Scientist: A tryptophan sits in a loop at this site on our target, gamma-glutamylcyclotransferase from Decapoda, with tyrosines and charged residues nearby.

The target sequence is MASCNCFLYFAYGSNLLTERIHINNPSAKMVDIGKLKDYRLDFNYFSQRWQGAAATIVEDPGNHLYGVLWEIANEDMKHLDKQEGVDHGVYKAIEVDVEASDGKMVKARSYQLIRPLEKDRRPSFVYLDVILRGAKENGLPKDYIDFLEGIEHNGYKGKVEVNLNINKQNAD

The starting minibinder is QLSKEEQEDYLQDMLKIARKNNLNYDQLAVYVRKKYGIELKAKDFGMTKEELKDIFDFDYKTRHLPPN

Co-folded model of the target and the binder:
Amino acid sequence: MASCNCFLYFAYGSNLLTERIHINNPSAKMVDIGKLKDYRLDFNYFSQRWQGAAATIVEDPGNHLYGVLWEIANEDMKHLDKQEGVDHGVYKAIEVDVEASDGKMVKARSYQLIRPLEKDRRPSFVYLDVILRGAKENGLPKDYIDFLEGIEHNGYKGKVEVNLNINKQNAD
Amino acid sequence: QLSKEEQEDYLQDMLKIARKNNLNYDQLAVYVRKKYGIELKAKDFGMTKEELKDIFDFDYKTRHLPPN
Repeated sequence: MASCNCFLYFAYGSNLLTERIHINNPSAKMVDIGKLKDYRLDFNYFSQRWQGAAATIVEDPGNHLYGVLWEIANEDMKHLDKQEGVDHGVYKAIEVDVEASDGKMVKARSYQLIRPLEKDRRPSFVYLDVILRGAKENGLPKDYIDFLEGIEHNGYKGKVEVNLNINKQNAD
Repeated sequence: QLSKEEQEDYLQDMLKIARKNNLNYDQLAVYVRKKYGIELKAKDFGMTKEELKDIFDFDYKTRHLPPN
């Protein structure tokens, strides 16, 4: 049986935004939105680059979250793993079953935080804004976007060391 | 004797200093002693020295990552 030269990646954080994922994975192709059941979106691990807690997923029977299914070349898997700090023990790669928009279940690679270090679990405003922009541009459900808009952030609106065009988010 | 909440707040304060000055555990200990006259004692965080050092050194080595 012939193997596909690509894999599916389920993104729920900053890689919801096409501009963001293309920084490190320029060939990433949006395939569908997806629903991940029995997990919840959470935040922990202080990211110096984002100036706040970074996104993760936590097993939580009965809960769910939405994200984007990206198609990425198999040869680029190592680049995604490196960005997520797999070799350093920050996130671990996991396989999740995601419900695509047509109701089909697909297997996708995703990432889960290994060790929470932070008591302050609030994302920065800038980071949350990137997540929201990605959710909106890729058409995640309205009630999920409303949920994201309600997440308490830490108020940081300053510069971040991520190469994104955040023209309207300049802090003065 | 610090409470659990005070121990966590102390940890977060020291993490902020380490991040701002790009310090690992050993460098942090020297820095806060020189700058503030503070002796970094693991018991004031409610943990072992090994646990405390692991927290700061993990944070140090992963600071450059733009994850998730």

How do they meet?

Colleague: The binder uses its first and third helices and a tail loop, which reaches that tryptophan, Trp50. All structures and outcomes here are computed, with no experimental confirmation.

Scientist: What does Asn68Met do at the binder's tip?

Colleague: It is predicted to be deleterious. Asn68 hydrogen-bonds to the target's Tyr12 and Ala55 backbone, while the variant has no reliable placement. Methionine probably cannot replace the amide's polar bonds.

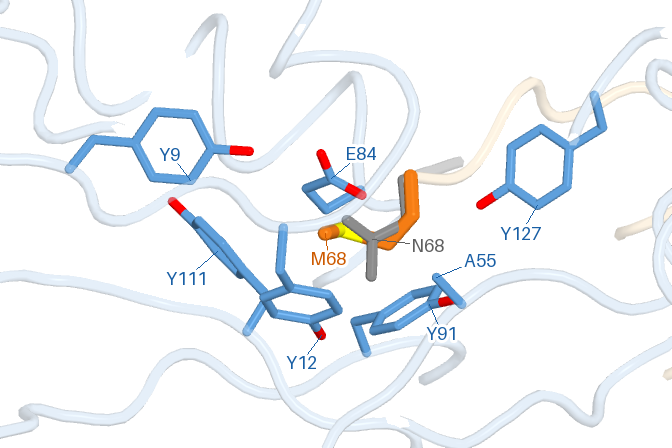
Asn68Met, old side chain gray and new orange, with target residues including Tyr12 and Ala55 in blue. Here and below, any dashes link polar atoms that lie close in one sampled model; the text counts only contacts that most of the models share.

Scientist: And Pro66Ile, also in the tail?

Colleague: A predicted gain, so it is carried forward. Isoleucine keeps proline's contacts with target Arg20 and Arg49, adding packing against Trp50 and Val162 and a backbone hydrogen bond to Gln83. Either the branched hydrophobic side chain or the freer backbone could help.

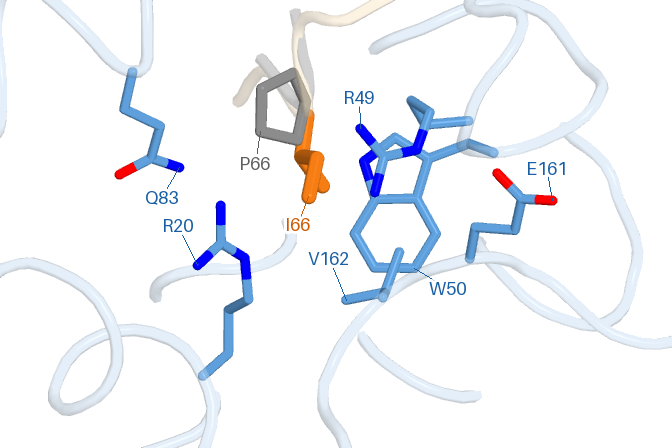
Pro66Ile with target Arg49, Trp50, Gln83 and Val162.

Scientist: What about Ile66Ala?

Colleague: Predicted to be neutral, so isoleucine stays. Alanine still touches target Arg49 and Trp50 but gives up Val162 and Gln83. That suggests replacing proline matters more than adding bulk.

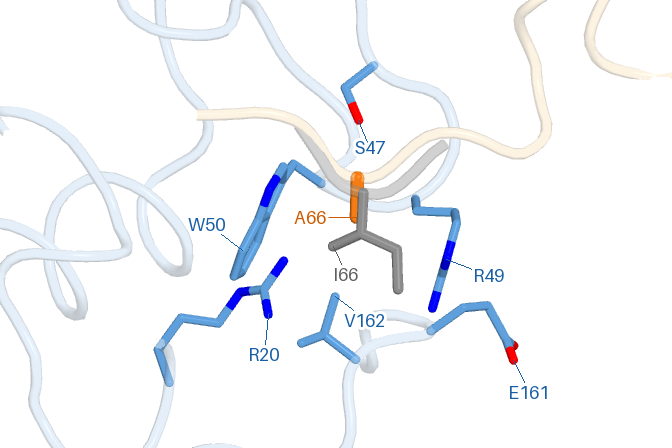
Ile66Ala with target Arg49, Trp50 and Val162.

Scientist: How does His64Tyr+Leu65Tyr fare in the same loop?

Colleague: The prediction is neutral, and neither is kept. Position 64 retains its backbone bond to target Arg49. Tyr65 touches target Gly85, as leucine does, and adds a hydrogen bond to His88. Binder Thr62 loses contacts, however, perhaps offsetting that.

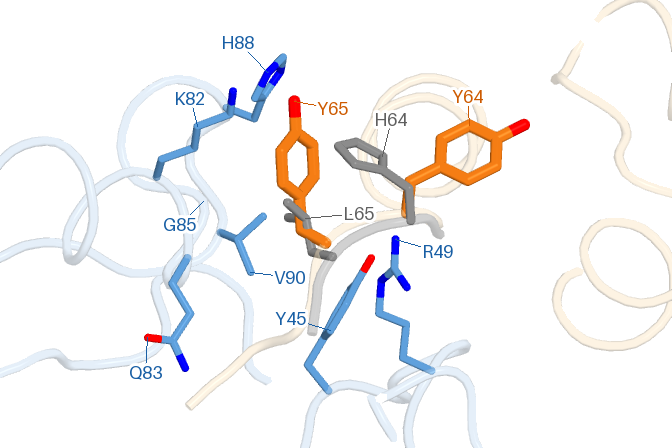
His64Tyr+Leu65Tyr with target Arg49, Gly85 and His88.

Scientist: And Arg19Ile, in the first helix?

Colleague: That brings a predicted loss. Arginine lies against target Phe46 and forms a salt bridge with Glu118. Isoleucine is shorter and uncharged, which may be why this variant cannot be placed with confidence.

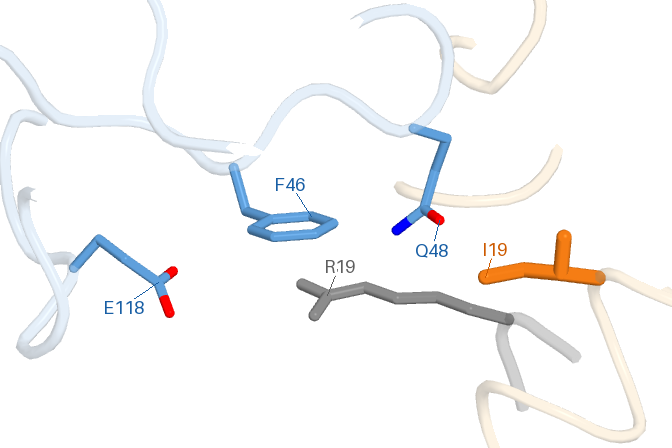
Arg19Ile with target Phe46, Gln48 and Glu118.

Scientist: What happens with His64Gln?

Colleague: It is predicted to be deleterious, leaving the binding arrangement uncertain. Histidine bonds to target Arg49 through its backbone, which glutamine shares, so the contacts don't explain this.

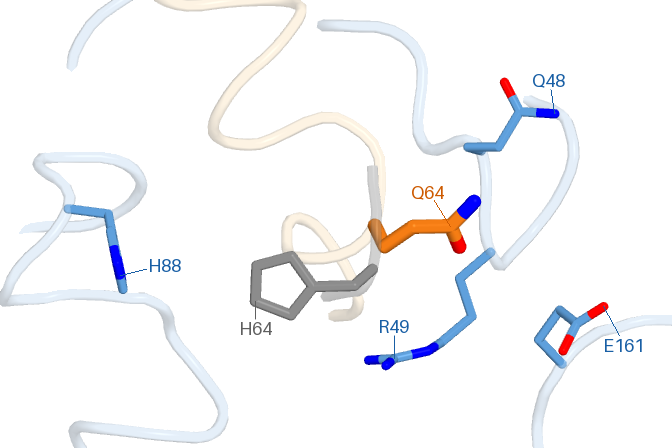
His64Gln with target Arg49, His88 and Glu161.

Scientist: And His64Gln+Ile66Glu together?

Colleague: A predicted loss, with no dependable model of the complex. Glutamate puts charge where isoleucine meets target Trp50 and Val162, but His64Gln is unfavorable alone, so glutamate's share is unknown.

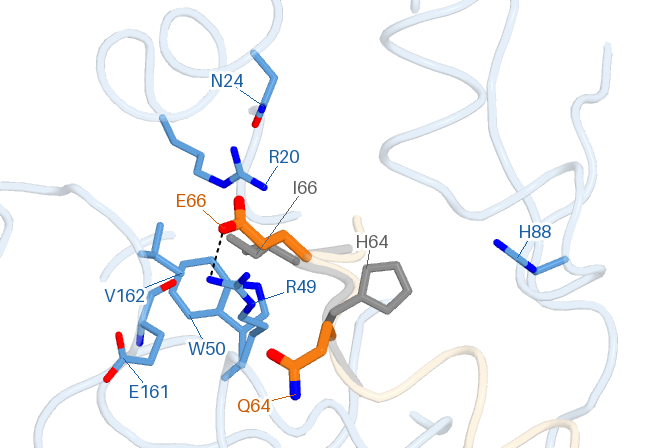
His64Gln+Ile66Glu with target Arg49, Trp50 and Val162.

Scientist: What about Lys4Glu+Asp59Gln, in the first and third helices?

Colleague: A large predicted gain, and both join Ile66 in the best design so far. Position 4 makes no lasting target contact either way, and Gln59 only grazes target Gln48 and Glu118, where aspartate has no stable contact. Elsewhere, binder Gln12 gains a bond to the target's Leu117 backbone, and binder Leu65 settles against target Tyr45 and Glu84. Removing a negative charge near Glu118 may help, but neither change can be credited separately.

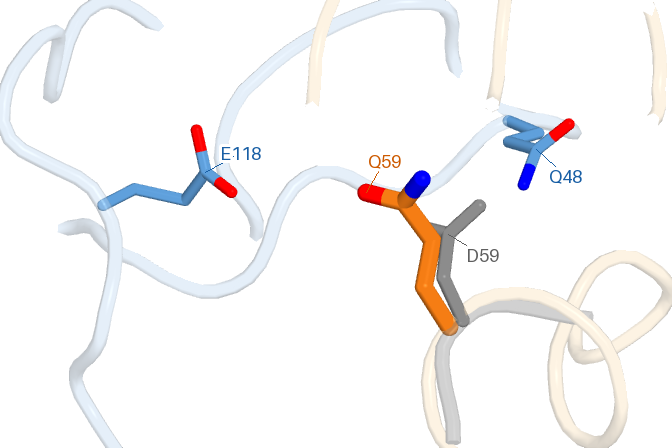
Asp59Gln with target Gln48 and Glu118.

Scientist: How does Glu8Gly+Arg63Tyr compare with that?

Colleague: The pair is predicted to be deleterious. Tyr63 rests on target Gln48 as arginine does, and position 8 stays marginal, near target Lys119. The contacts explain little, though glycine might destabilize the first helix.

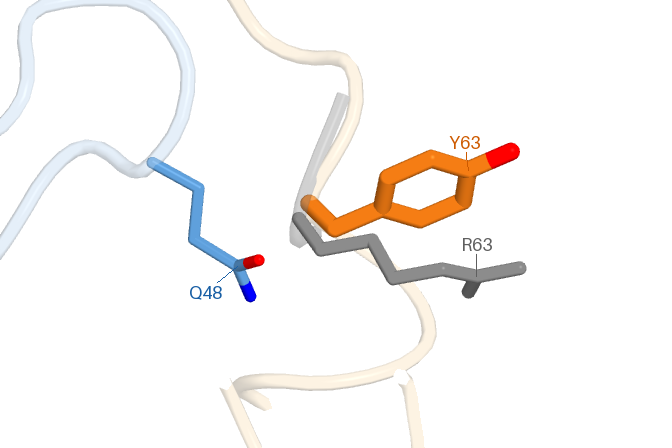
Arg63Tyr with target Gln48.

Scientist: What does Arg19Leu do?

Colleague: It gives a predicted loss. Leucine preserves packing with target Phe46 and Gln48 but loses the Glu118 salt bridge, and binder Gln12 and Ile55 lose contacts too. Packing alone seems insufficient here.

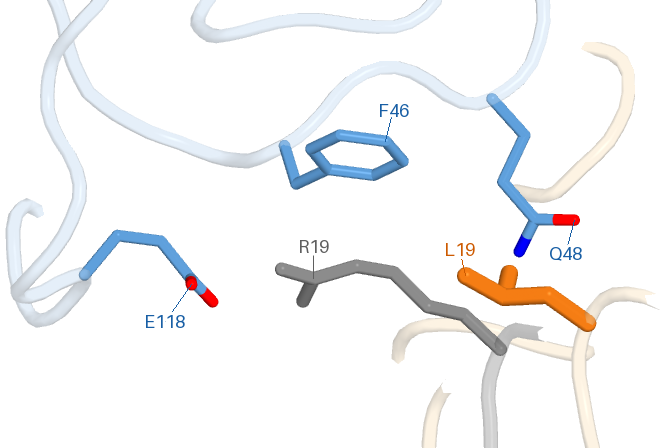
Arg19Leu with target Phe46, Gln48 and Glu118.

Scientist: And Gln12Tyr+Arg19His, both in the first helix?

Colleague: Deleterious, by prediction. Tyr12 trades glutamine's hydrogen bonds to the target backbone at Leu117 and Lys119 for one to Asp120. His19 keeps the packing but lacks the salt bridge. Either could be responsible.

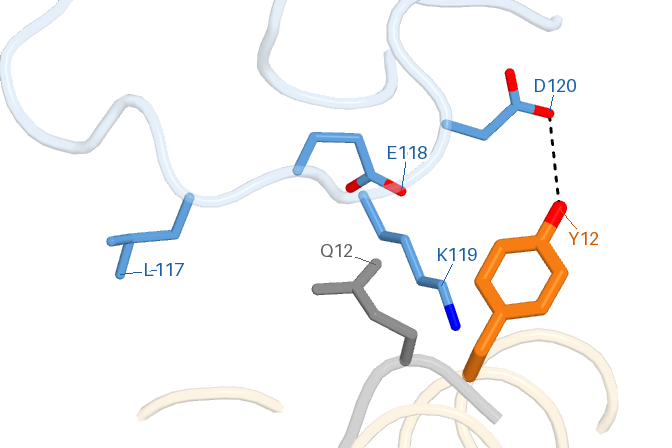
Gln12Tyr with target Leu117, Lys119 and Asp120.

Scientist: What about Gln12Arg+Phe58Tyr?

Colleague: This variant shows a predicted loss. Arg12 has no lasting target contact, and binder Asp9 loses its salt bridge to target Lys119. In the third helix, Tyr58 keeps most of phenylalanine's packing and bonds to the target's Gly89 backbone. Position 12 looks the likelier cause, though it isn't isolated.

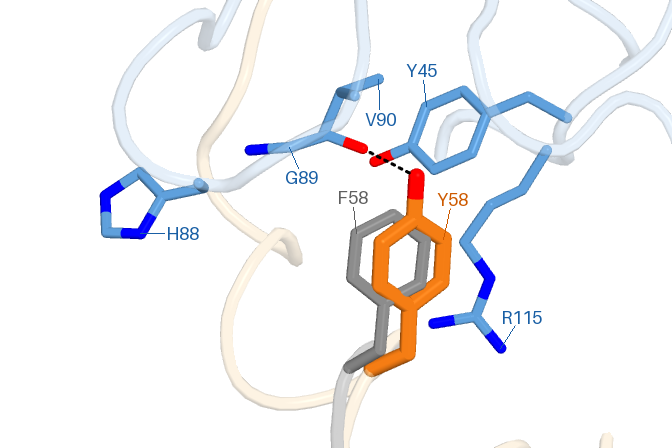
Phe58Tyr with target Tyr45, Gly89, Val90 and Arg115.

Scientist: And Phe58Pro?

Colleague: It is predicted to be strongly deleterious, and the binder's position becomes uncertain. Phenylalanine's ring sits against target Tyr45, Gly89, Val90 and Arg115. Proline removes that broad surface and probably disrupts the helix as well.

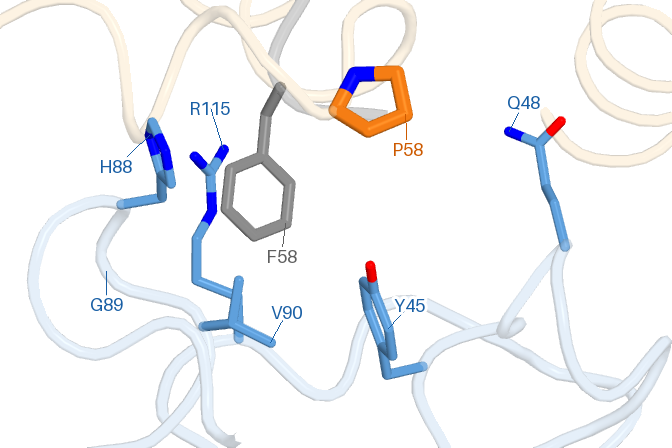
Phe58Pro, overlaid on the earlier design's pose, with target Tyr45, Val90 and Arg115.

Scientist: How about Arg63Lys?

Colleague: No appreciable difference is predicted, so arginine stays. Its packing against target Gln48 gives way to glancing contact with Gln48 and Arg49, suggesting that this packing contributes little.

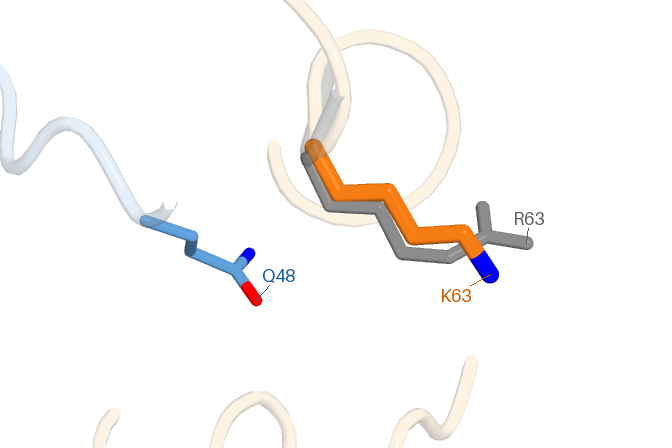
Arg63Lys with target Gln48.

Scientist: What does His64Asp do?

Colleague: It is predicted to be neutral and isn't kept. The backbone bond to target Arg49 survives, as it does with tyrosine. Quite different side chains evidently fit, which leaves glutamine's result unexplained.

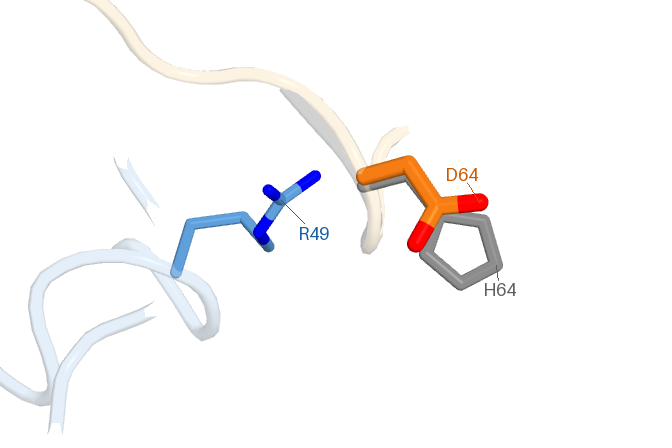
His64Asp with target Arg49.

Scientist: And Pro67Asp, near the tip?

Colleague: A large predicted loss. Proline nestles among target Ser47, Trp50, Ala54 and Tyr91. Aspartate instead forms salt bridges with target Arg20 and Arg49, and neighboring tail contacts rearrange. The new charge pairs apparently cannot replace a snugly fitting, rigid ring.

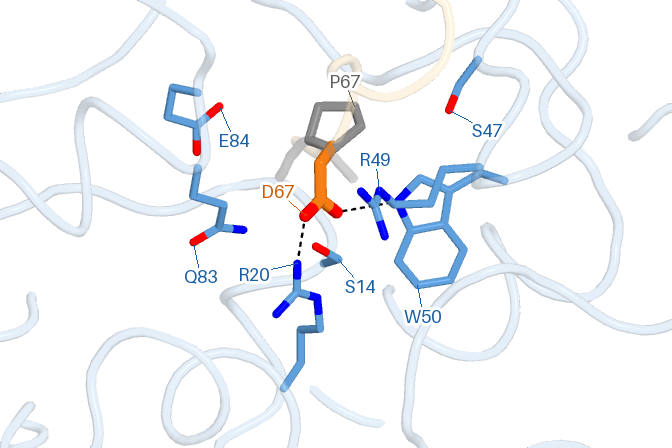
Pro67Asp with target Arg20, Arg49 and Trp50.

Scientist: What about Lys49Glu, in the third helix?

Colleague: That change is predicted to be beneficial and is kept. Neither side chain makes sustained contact with the target, so the contacts offer no explanation. An effect on overall charge or helix stability is possible.

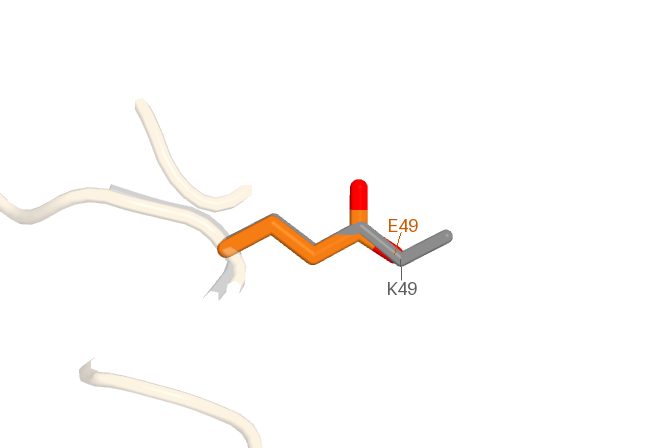
Lys49Glu, with no target residue close enough to draw.

Scientist: Which design is best overall?

Colleague: The one carrying Lys4Glu+Lys49Glu+Asp59Gln+Pro66Ile, a large predicted gain over the start, with a confidently modelled interface.

Its sequence is QLSEEEQEDYLQDMLKIARKNNLNYDQLAVYVRKKYGIELKAKDFGMTEEELKDIFDFQYKTRHLIPN

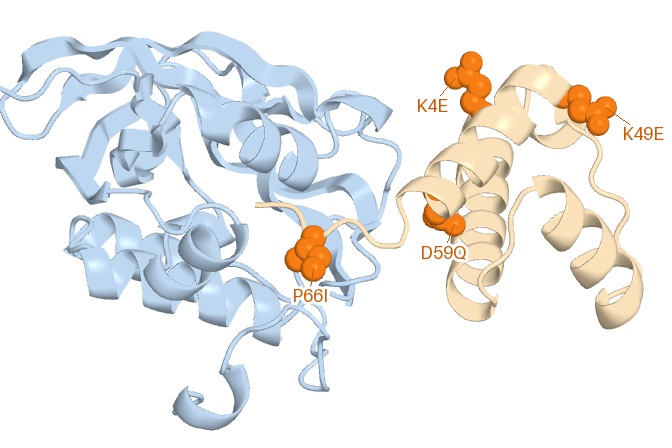
The final complex, target pale blue and binder pale orange, with side chains that differ from the start as orange spheres.

Scientist: So what does this target want from a binder?

Colleague: The predictions favor a tail with a polar Asn68, hydrogen-bonding to target Tyr9 and the backbone around Ser14, and a compact Pro67 against target Trp50 and Tyr91. At binder position 66, they prefer isoleucine or alanine to proline.

On the helices, they favor aromatic Phe58 against target Tyr45 and Val90, long, positive Arg19 reaching target Glu118, and probably the Gln12 amide for the target backbone. Binder Asp9 and Asp54 add salt bridges to target Lys119 and Arg115. Away from the main contacts, binder Glu49 and the Glu4 and Gln59 pair are favored.

Binder positions 63 to 65 accept some variation, though glutamine at 64 is disfavored. The predictions also argue against methionine at 68 and losing the charge at 19, and most strongly against proline at 58 or aspartate at 67.